The binder covered an exposed β-strand of a DUF5753 domain-containing protein from Streptosporangiaceae, together with the adjoining loop and nearby nonpolar side chains. All structures and binding outcomes described here were computed, not measured.

Target sequence: MDNHRAVPLAVNEATVENDDKALVIVQRLLRERGVRSQRHHTISLGLFPGSEVTWPDRPMRSRLDRYPPELTVIDSGGRQDATVTMGLHSGCYLVSLREDPDPHTVPRKHPEKVVELILAARSECGS

Starting 65-residue minibinder: MRLVLVLEFDNGRDDDRTRRVAIELLRRAAELVAEFADPDSEVEIVARVDDRGNATVTIRIIYPN

Co-folded model of the target and the binder:
């Protein structure tokens, strides 16, 4: 698939929590370097009464989906320098840099290398 | 904390079902905000109710460092 947009698949709560633990580590390291970042959690709530109207007699069915969290790195002007997510099967950090369309893969046990990659990319973007 | 809520109805229908869906969306969104948001977080809520009465709300919770 070579389109620029990937639609994330919903994941269970345990996956969200596990991914978030890894992103929290990177976020902490970025803070220690004075780099602003934000973790984004996305929740989708659907209200669907099935194939027929049961209102007002019964409450609507609902579906709650959670999506893999993302860590975004913000420059001084509020622009996104990088986005970090976790690989669905590999469990590695996937690092997307603003000026590089191909994501970089970093083993989960090396969050410091994610930070180094981000810092290097930020230095190259300064003119 | 910053809270932004946008609710959009596709066909502009104004009936009891559409209103009840909107109210339930707001109630459920408030519960999620209460569960997940903290004073430093930012919450963006975007909801859409289609012309069939199906509703989807997307909630983004942002945790800064």
């Amino acid at each position: 698939m070579d389109n620029h947009r990937a639609v994330p698949l919903a994941v269970n709560e345990a996956t969200v929590e596990n991914d978030d633990k890894a992103l929290v580590i990177v976020q902490r390291l970025l803070r220690e370097r004075g780099v602003r970042s934000q973790r984004h959690h996305t929740i989708s709530l659907g209200l669907f009464p099935g194939s027929e109207v049961t209102w007002p007699d019964r409450p609507m069915r609902s579906r709650l989906d959670r999506y893999p969290p993302e860590l975004t790195v913000i420059d001084s002007g509020g622009r996104q320098d990088a986005t970090v997510t976790m690989g669905l099967h590999s469990g590695c950090y996937l690092v997307s840099l603003r000026e590089d369309p191909d994501p970089h893969t970093v083993p989960r046990k090396h969050p410091e290398k994610v930070v180094e990659l981000i810092l290097a990319a930020r230095s190259e973007c300064g003119s | 904390m910053r809270l932004v809520l946008v609710l959009e109805f596709d066909n502009g229908r104004d009936d009891d079902r559409t209103r009840r869906v909107a109210i339930e969306l707001l109630r459920r969104a408030a519960e999620l905000v209460a569960e997940f948001a903290d004073p430093d977080s930012e919450v963006e809520i975007v909801a859409r109710v289609d012309d069939r009465g199906n509703a989807t709300v997307t909630i983004r919770i942002i945790y800064p460092n």

The binder's third strand paired with the target strand, with backbone hydrogen bonds joining binder Ala55, Val57, Ile59, Ile61 and Tyr63 to target Leu47, Leu45, Ile43, His41 and Arg39, respectively. Alongside, one face of the binder's first helix, from Arg17 to Phe36, lay across the loop and the nonpolar patch. The binder's terminal Asn65 was hydrogen-bonded to target Val35 and Ser37.

## Mutant 1

The binder received Phe36→Asp/Ala55→Ser/Pro64→Gln, and predicted target binding was diminished. Helix residue Phe36 had rested against target Ile43 and Arg66, and Ala55 had paired with target Leu47, but neither replacement held a steady contact. Gln64 settled against target Gln38, while the helix gained contacts around target Glu52 and lost others with Leu45 and Leu47. Losing the aromatic cover over Ile43 or fraying the strand pairing could explain the decline, although no edit was isolated. The starting design remained the running best.

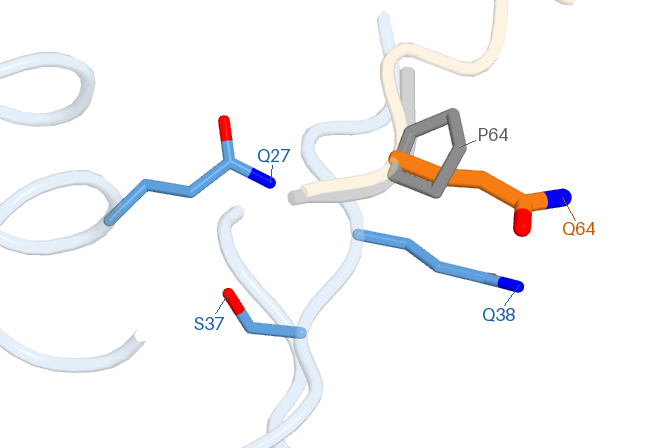
Binder Pro64→Gln beside target Gln27, Ser37 and Gln38, with the old side chain in gray, the new one in orange and target residues in blue. Throughout, dashed lines are the polar contacts of just the one model drawn; the text goes by what most predictions agree on, which may be fewer bonds.

## Mutant 2

For the binder carrying Arg17→Ala/Arg20→Ala/Tyr63→Phe, the modelled association with the target was on par with the running best. Shortening the helix arginines removed the contact of position 17 with target Pro49 and left position 20 only grazing target Trp55. Phe63 kept tyrosine's backbone hydrogen bonds and its packing against target Arg39 and His41, suggesting that the hydroxyl was dispensable. As with any tie, the edits were not carried forward.

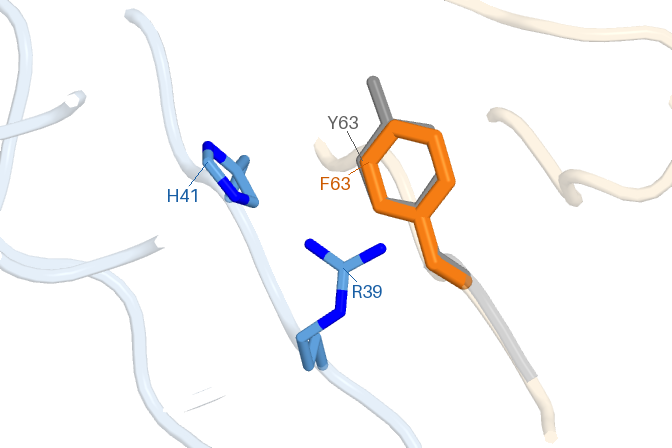
Binder Tyr63→Phe with target Arg39 and His41.

## Mutant 3

Against the running best, Arg28→Gln/Thr56→Ile/Tyr63→Phe was predicted to leave binding unchanged. Helix residue Arg28 had lain against target Leu45 and hydrogen-bonded to target Ser62, whereas the shorter glutamine only skimmed the surface. Binder position 56 stayed marginal to the interface, and Phe63 again reproduced tyrosine's contacts.

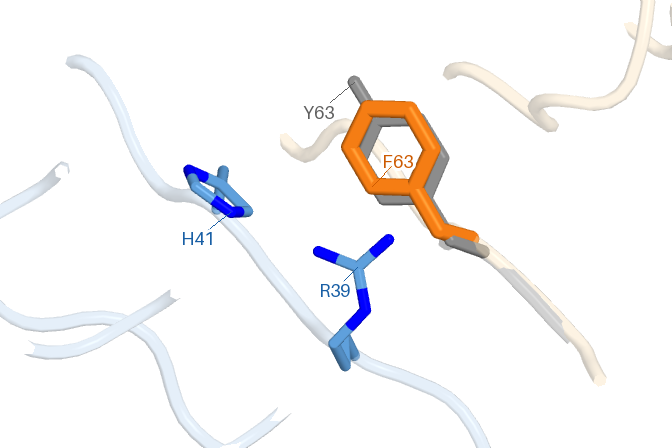
Target Arg39 and His41 around the binder's Tyr63→Phe edit.

## Mutant 4

The binder carrying Arg20→Glu matched the running best in computed binding. Glutamate leaned on target Trp55 as arginine had. Both have methylene groups that can lie against an indole ring, and the sign of the charge appeared to matter little.

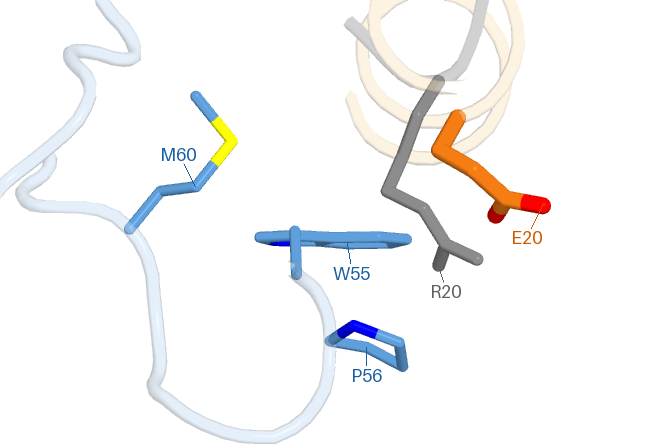
Binder Arg20→Glu with target Trp55, Pro56 and Met60.

## Mutant 5

With Pro39→Glu, the expected affinity was neither raised nor lowered relative to the running best. This position lay in a binder loop, where neither residue made a lasting contact with the target.

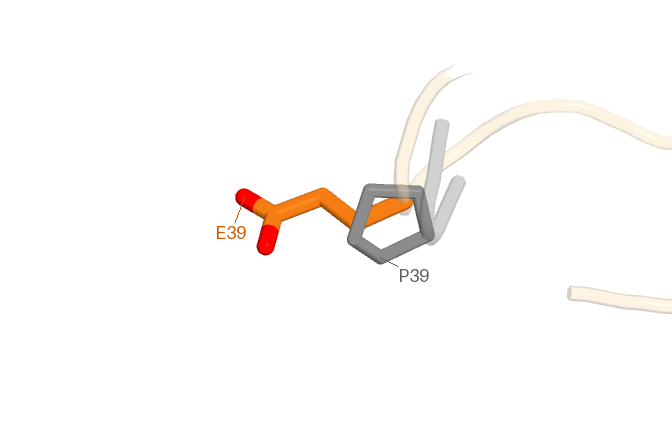
Binder Pro39→Glu, with no target residue close enough to be drawn.

## Mutant 6

In the Arg20→Asn mutant, predicted target binding was preserved. The short amide gave up arginine's contact with target Trp55, suggesting that the interface did not depend on this helix side chain.

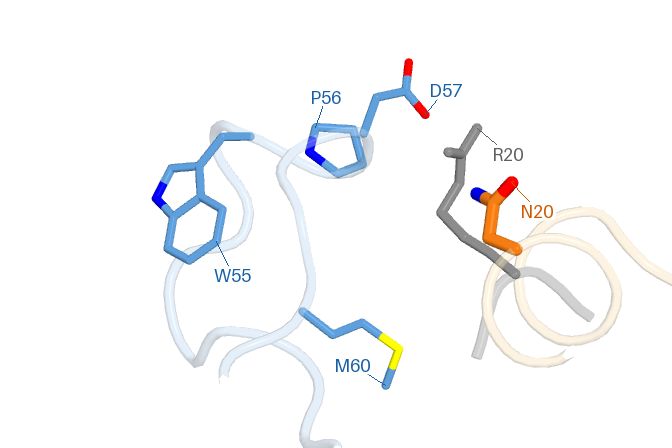
Binder Arg20→Asn with target Trp55, Pro56, Asp57 and Met60.

## Mutant 7

For Arg20→Met/Glu24→Val/Asn54→Leu, the computed association was comparable to that of the running best. On the helix, Met20 kept the contact with target Trp55, position 24 switched from target Leu47 to Trp55, and Leu25 reached target Leu45. On the strand, Leu54 lost asparagine's packing against target Phe48. The added nonpolar surface thus seemed to rearrange contacts without a net benefit.

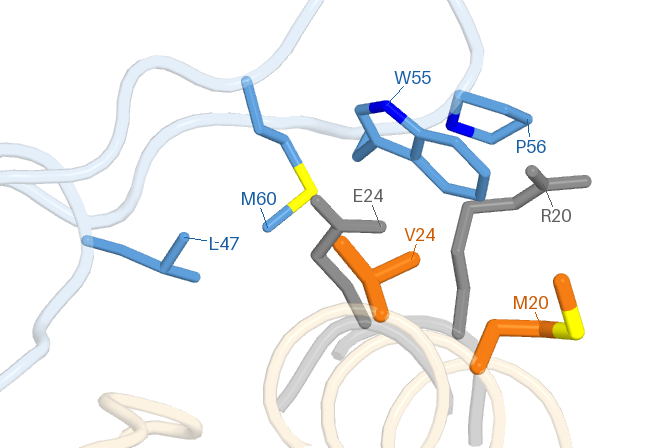
Binder Arg20→Met/Glu24→Val with target Leu47, Trp55, Pro56 and Met60.

## Mutant 8

Gly53→Asn was predicted to leave the binder no stronger or weaker than the running best. The glycine, early in the third strand, had no steady target contact, and asparagine only brushed target Pro49.

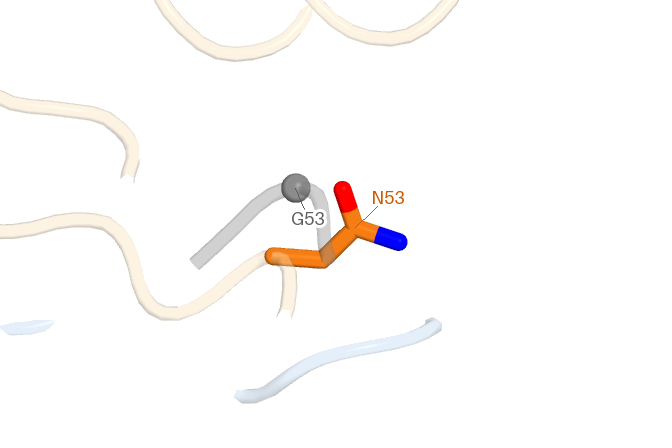
Binder Gly53→Asn, with no target residue near enough to appear.

## Mutant 9

The binder carrying Ile59→Tyr underperformed the running best in modelled binding. Tyrosine kept the backbone hydrogen bond to target Ile43 and added packing against target Ile43 and Leu45, so the contacts alone did not explain the loss. A bulky ring with a polar tip may fit poorly in the nonpolar middle of the interface. Ile59 was retained.

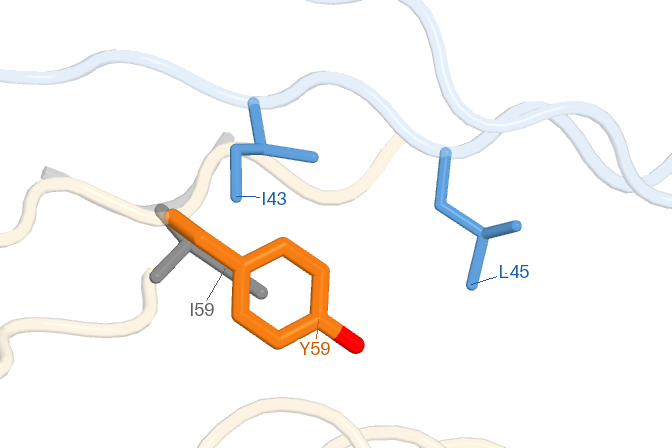
Binder Ile59→Tyr with target Ile43 and Leu45.

## Mutant 10

Next came Glu24→Tyr/Leu32→Ala/Tyr63→Asp. Relative to the running best, the predicted affinity was lowered. Tyr24 kept the contact with target Leu47 and reached target Pro59, but Ala32 barely reached target Leu64, against which leucine had packed. Asp63 formed a salt bridge with target Arg39 while losing target His41, and binder Asn65 lost a hydrogen bond to target Ser37. An exposed salt bridge may not have repaid the lost packing, though the cause could not be assigned to one edit. The set was discarded.

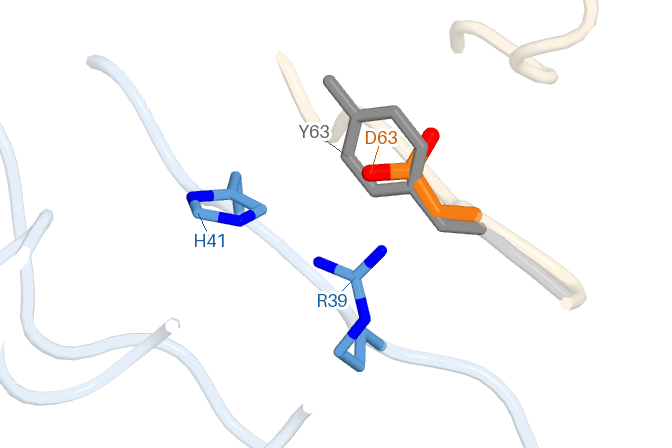
Binder Tyr63→Asp with target Arg39 and His41.

## Mutant 11

With Arg28→Gln alone, computed target binding was preserved. Glutamine still lay against target Leu45 but lacked the hydrogen bond to target Ser62. In agreement with mutant 3, that bond appeared to contribute little.

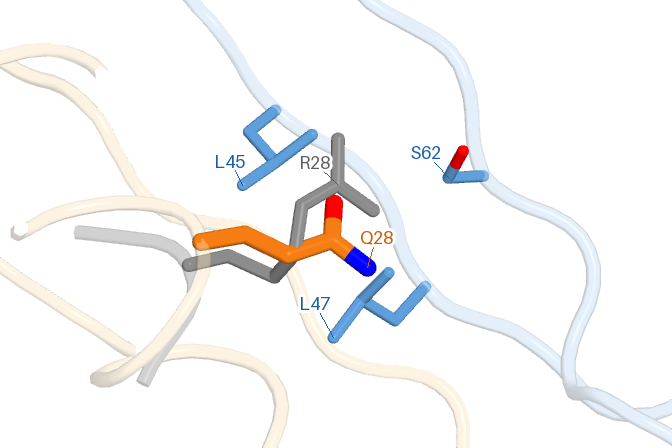
Binder Arg28→Gln with target Leu45, Leu47 and Ser62.

## Mutant 12

For the binder carrying Gly53→Asp/Val57→Ile/Tyr63→Ser, the predicted association was favored over the running best. Unlike glycine, Asp53 hydrogen-bonded through its backbone to target Trp55. Ile57 paired with and packed against target Leu45 as valine had. Ser63 lost the ring's contact with target His41 but kept the backbone bonds to target Gln27 and Arg39.

The helix contacts also shifted. Binder Arg20, Arg28 and Leu32 gained target Pro56, Leu47 and Leu45, respectively, while Val21 lost target Met60, and Glu24 and Leu25 lost target Leu47. No single edit could be credited, and all three were carried into the new running best.

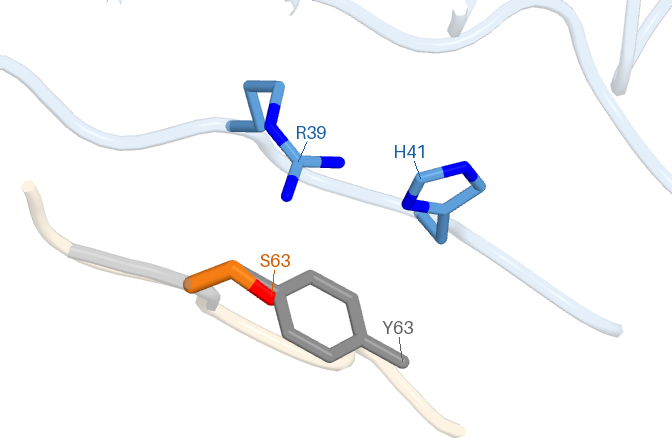
Binder Tyr63→Ser with target Arg39 and His41.

## Mutant 13

Against the new running best, Arg17→Phe/Phe36→Val/Ile61→Ala was expected to leave binding unchanged. Phe17 packed against target Trp55, to whose backbone arginine had hydrogen-bonded. Val36 kept target Ile43 but lost target Leu64 and Arg66. Neighboring binder Glu35 may have compensated by reaching Ile43 and forming a salt bridge with Arg66, although it also approached the like-charged target Glu13. Ala61 remained paired with target His41, while binder Ile59 lost its packing against Ile43 and Arg60 its hydrogen bond to target His40.

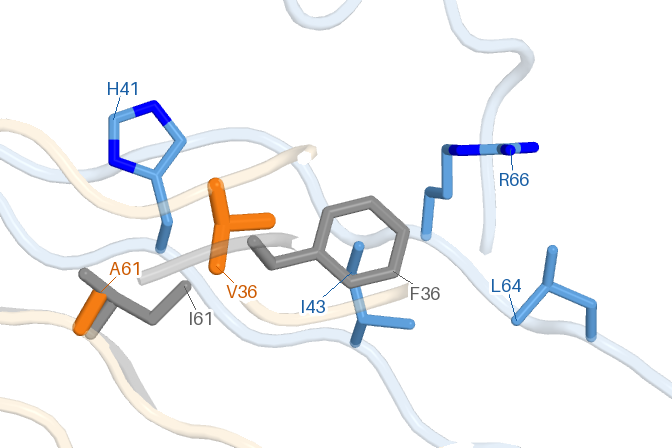
Binder Phe36→Val/Ile61→Ala with target His41, Ile43, Leu64 and Arg66.

## Mutant 14

The binder carrying Ile62→Thr equalled the running best in predicted binding. Threonine, β-branched like isoleucine, kept this strand position against target Gln38 and His40 and added a hydrogen bond to His40. Such surface bonds compete with water, which may be why no gain followed.

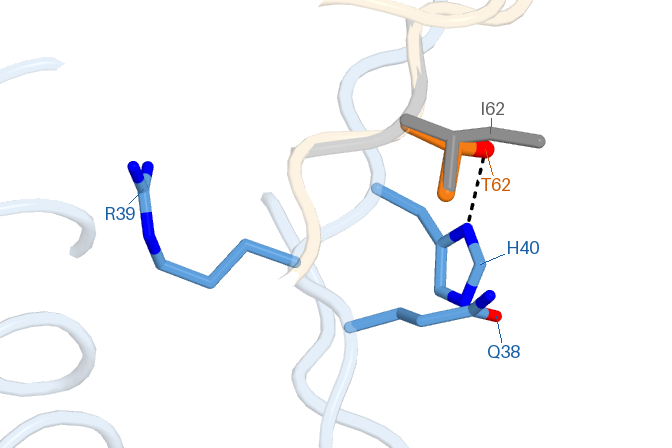
Binder Ile62→Thr with target Gln38, Arg39 and His40.

## Mutant 15

With Ile57→Tyr/Thr58→Val/Ile61→Tyr, the computed affinity fell far below that of the running best. Ile57 and Ile61 had paired with target Leu45 and His41, while Thr58 had been peripheral. The mutant could not be placed reliably on the target, so its contacts could not be read. Two large rings on the same face of the strand may have obstructed pairing or disturbed the binder's fold. The edits were dropped.

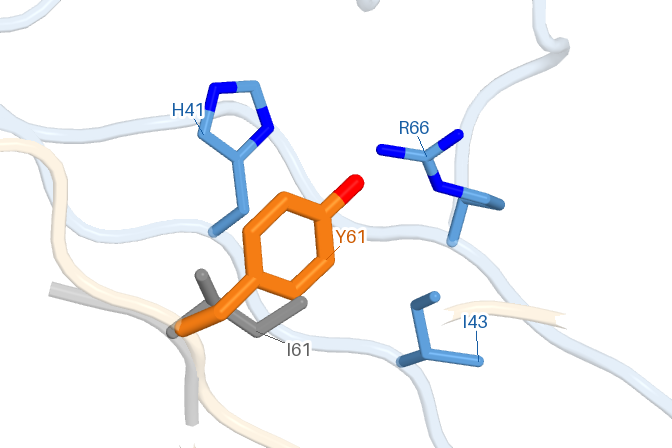
Binder Ile61→Tyr with target His41, Ile43 and Arg66.

## Mutant 16

In the Leu32→Ile mutant, modelled target binding was diminished. Isoleucine kept the contact with target Leu45 and added target Ile43, but binder Phe36, Asn54 and Ile59 lost their packing against target Leu64, Phe48 and Ile43, respectively. Moving the branch point closer to the helix backbone may have altered how the binder sat. Leu32 was retained.

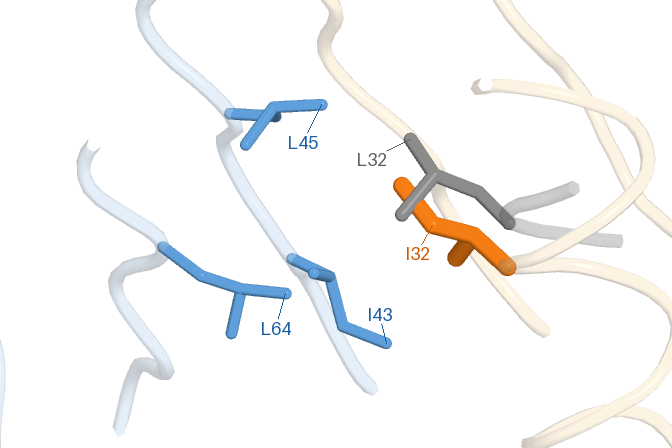
Binder Leu32→Ile with target Ile43, Leu45 and Leu64.

## Mutant 17

Against the running best, Ile57→Ala was predicted to yield a better binder. Alanine kept the backbone hydrogen bond to target Leu45 but gave up the side-chain packing. Binder Arg28 and Leu32 also lost Leu45, and Glu24 lost target Trp55. In exchange, binder Arg17 reached target Pro49 and the Gly50 backbone, and Arg20 lay against Trp55. A smaller side chain may have let the helix settle toward the target loop, which would suggest that the gain in mutant 12 did not come from added bulk at position 57. The edit was kept.

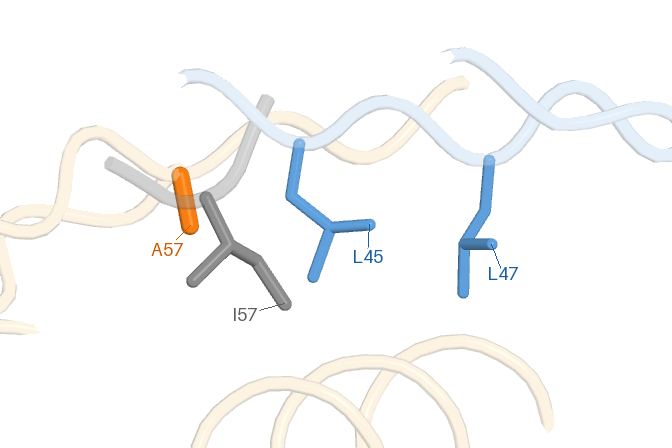
Binder Ile57→Ala with target Leu45 and Leu47.

## Final design and target preferences

The overall best was mutant 17, which differed from the start by Gly53→Asp/Val57→Ala/Tyr63→Ser. It was predicted to bind far better than the starting design, with a confidently modelled interface.

Final sequence: MRLVLVLEFDNGRDDDRTRRVAIELLRRAAELVAEFADPDSEVEIVARVDDRDNATATIRIISPN

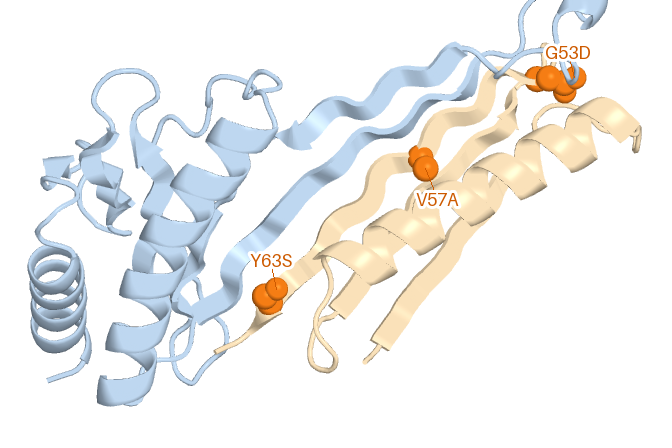
The whole final complex, with the target in pale blue, the binder in pale orange and side chains that differ from the start as orange spheres.

The predictions favored continuous backbone pairing of binder positions 55, 57, 59, 61 and 63 with the target strand from Leu47 to Arg39, ending in the unedited Asn65 at target Ser37. Small or aliphatic side chains suited the middle of this strand, with alanine preferred over isoleucine at 57 and isoleucine over tyrosine at 59. Asp53 and Ser63 were supported only as part of a combined change.

On the binder helix, the predictions favored leucine at 32 and, less certainly, a nonpolar residue at 36, covering target Ile43 and Leu64. Binder positions 20, 28, 39 and 62 tolerated the replacements tried. Tyrosine at 59 and isoleucine at 32 were disfavored individually, as were the combinations containing Asp36 with Ser55, Ala32 with Asp63 and, most strongly, Tyr57 with Tyr61. Overall, the modelled target appeared to reward an uncrowded strand and a well-seated helix more than extra bulk or an added surface polar bond.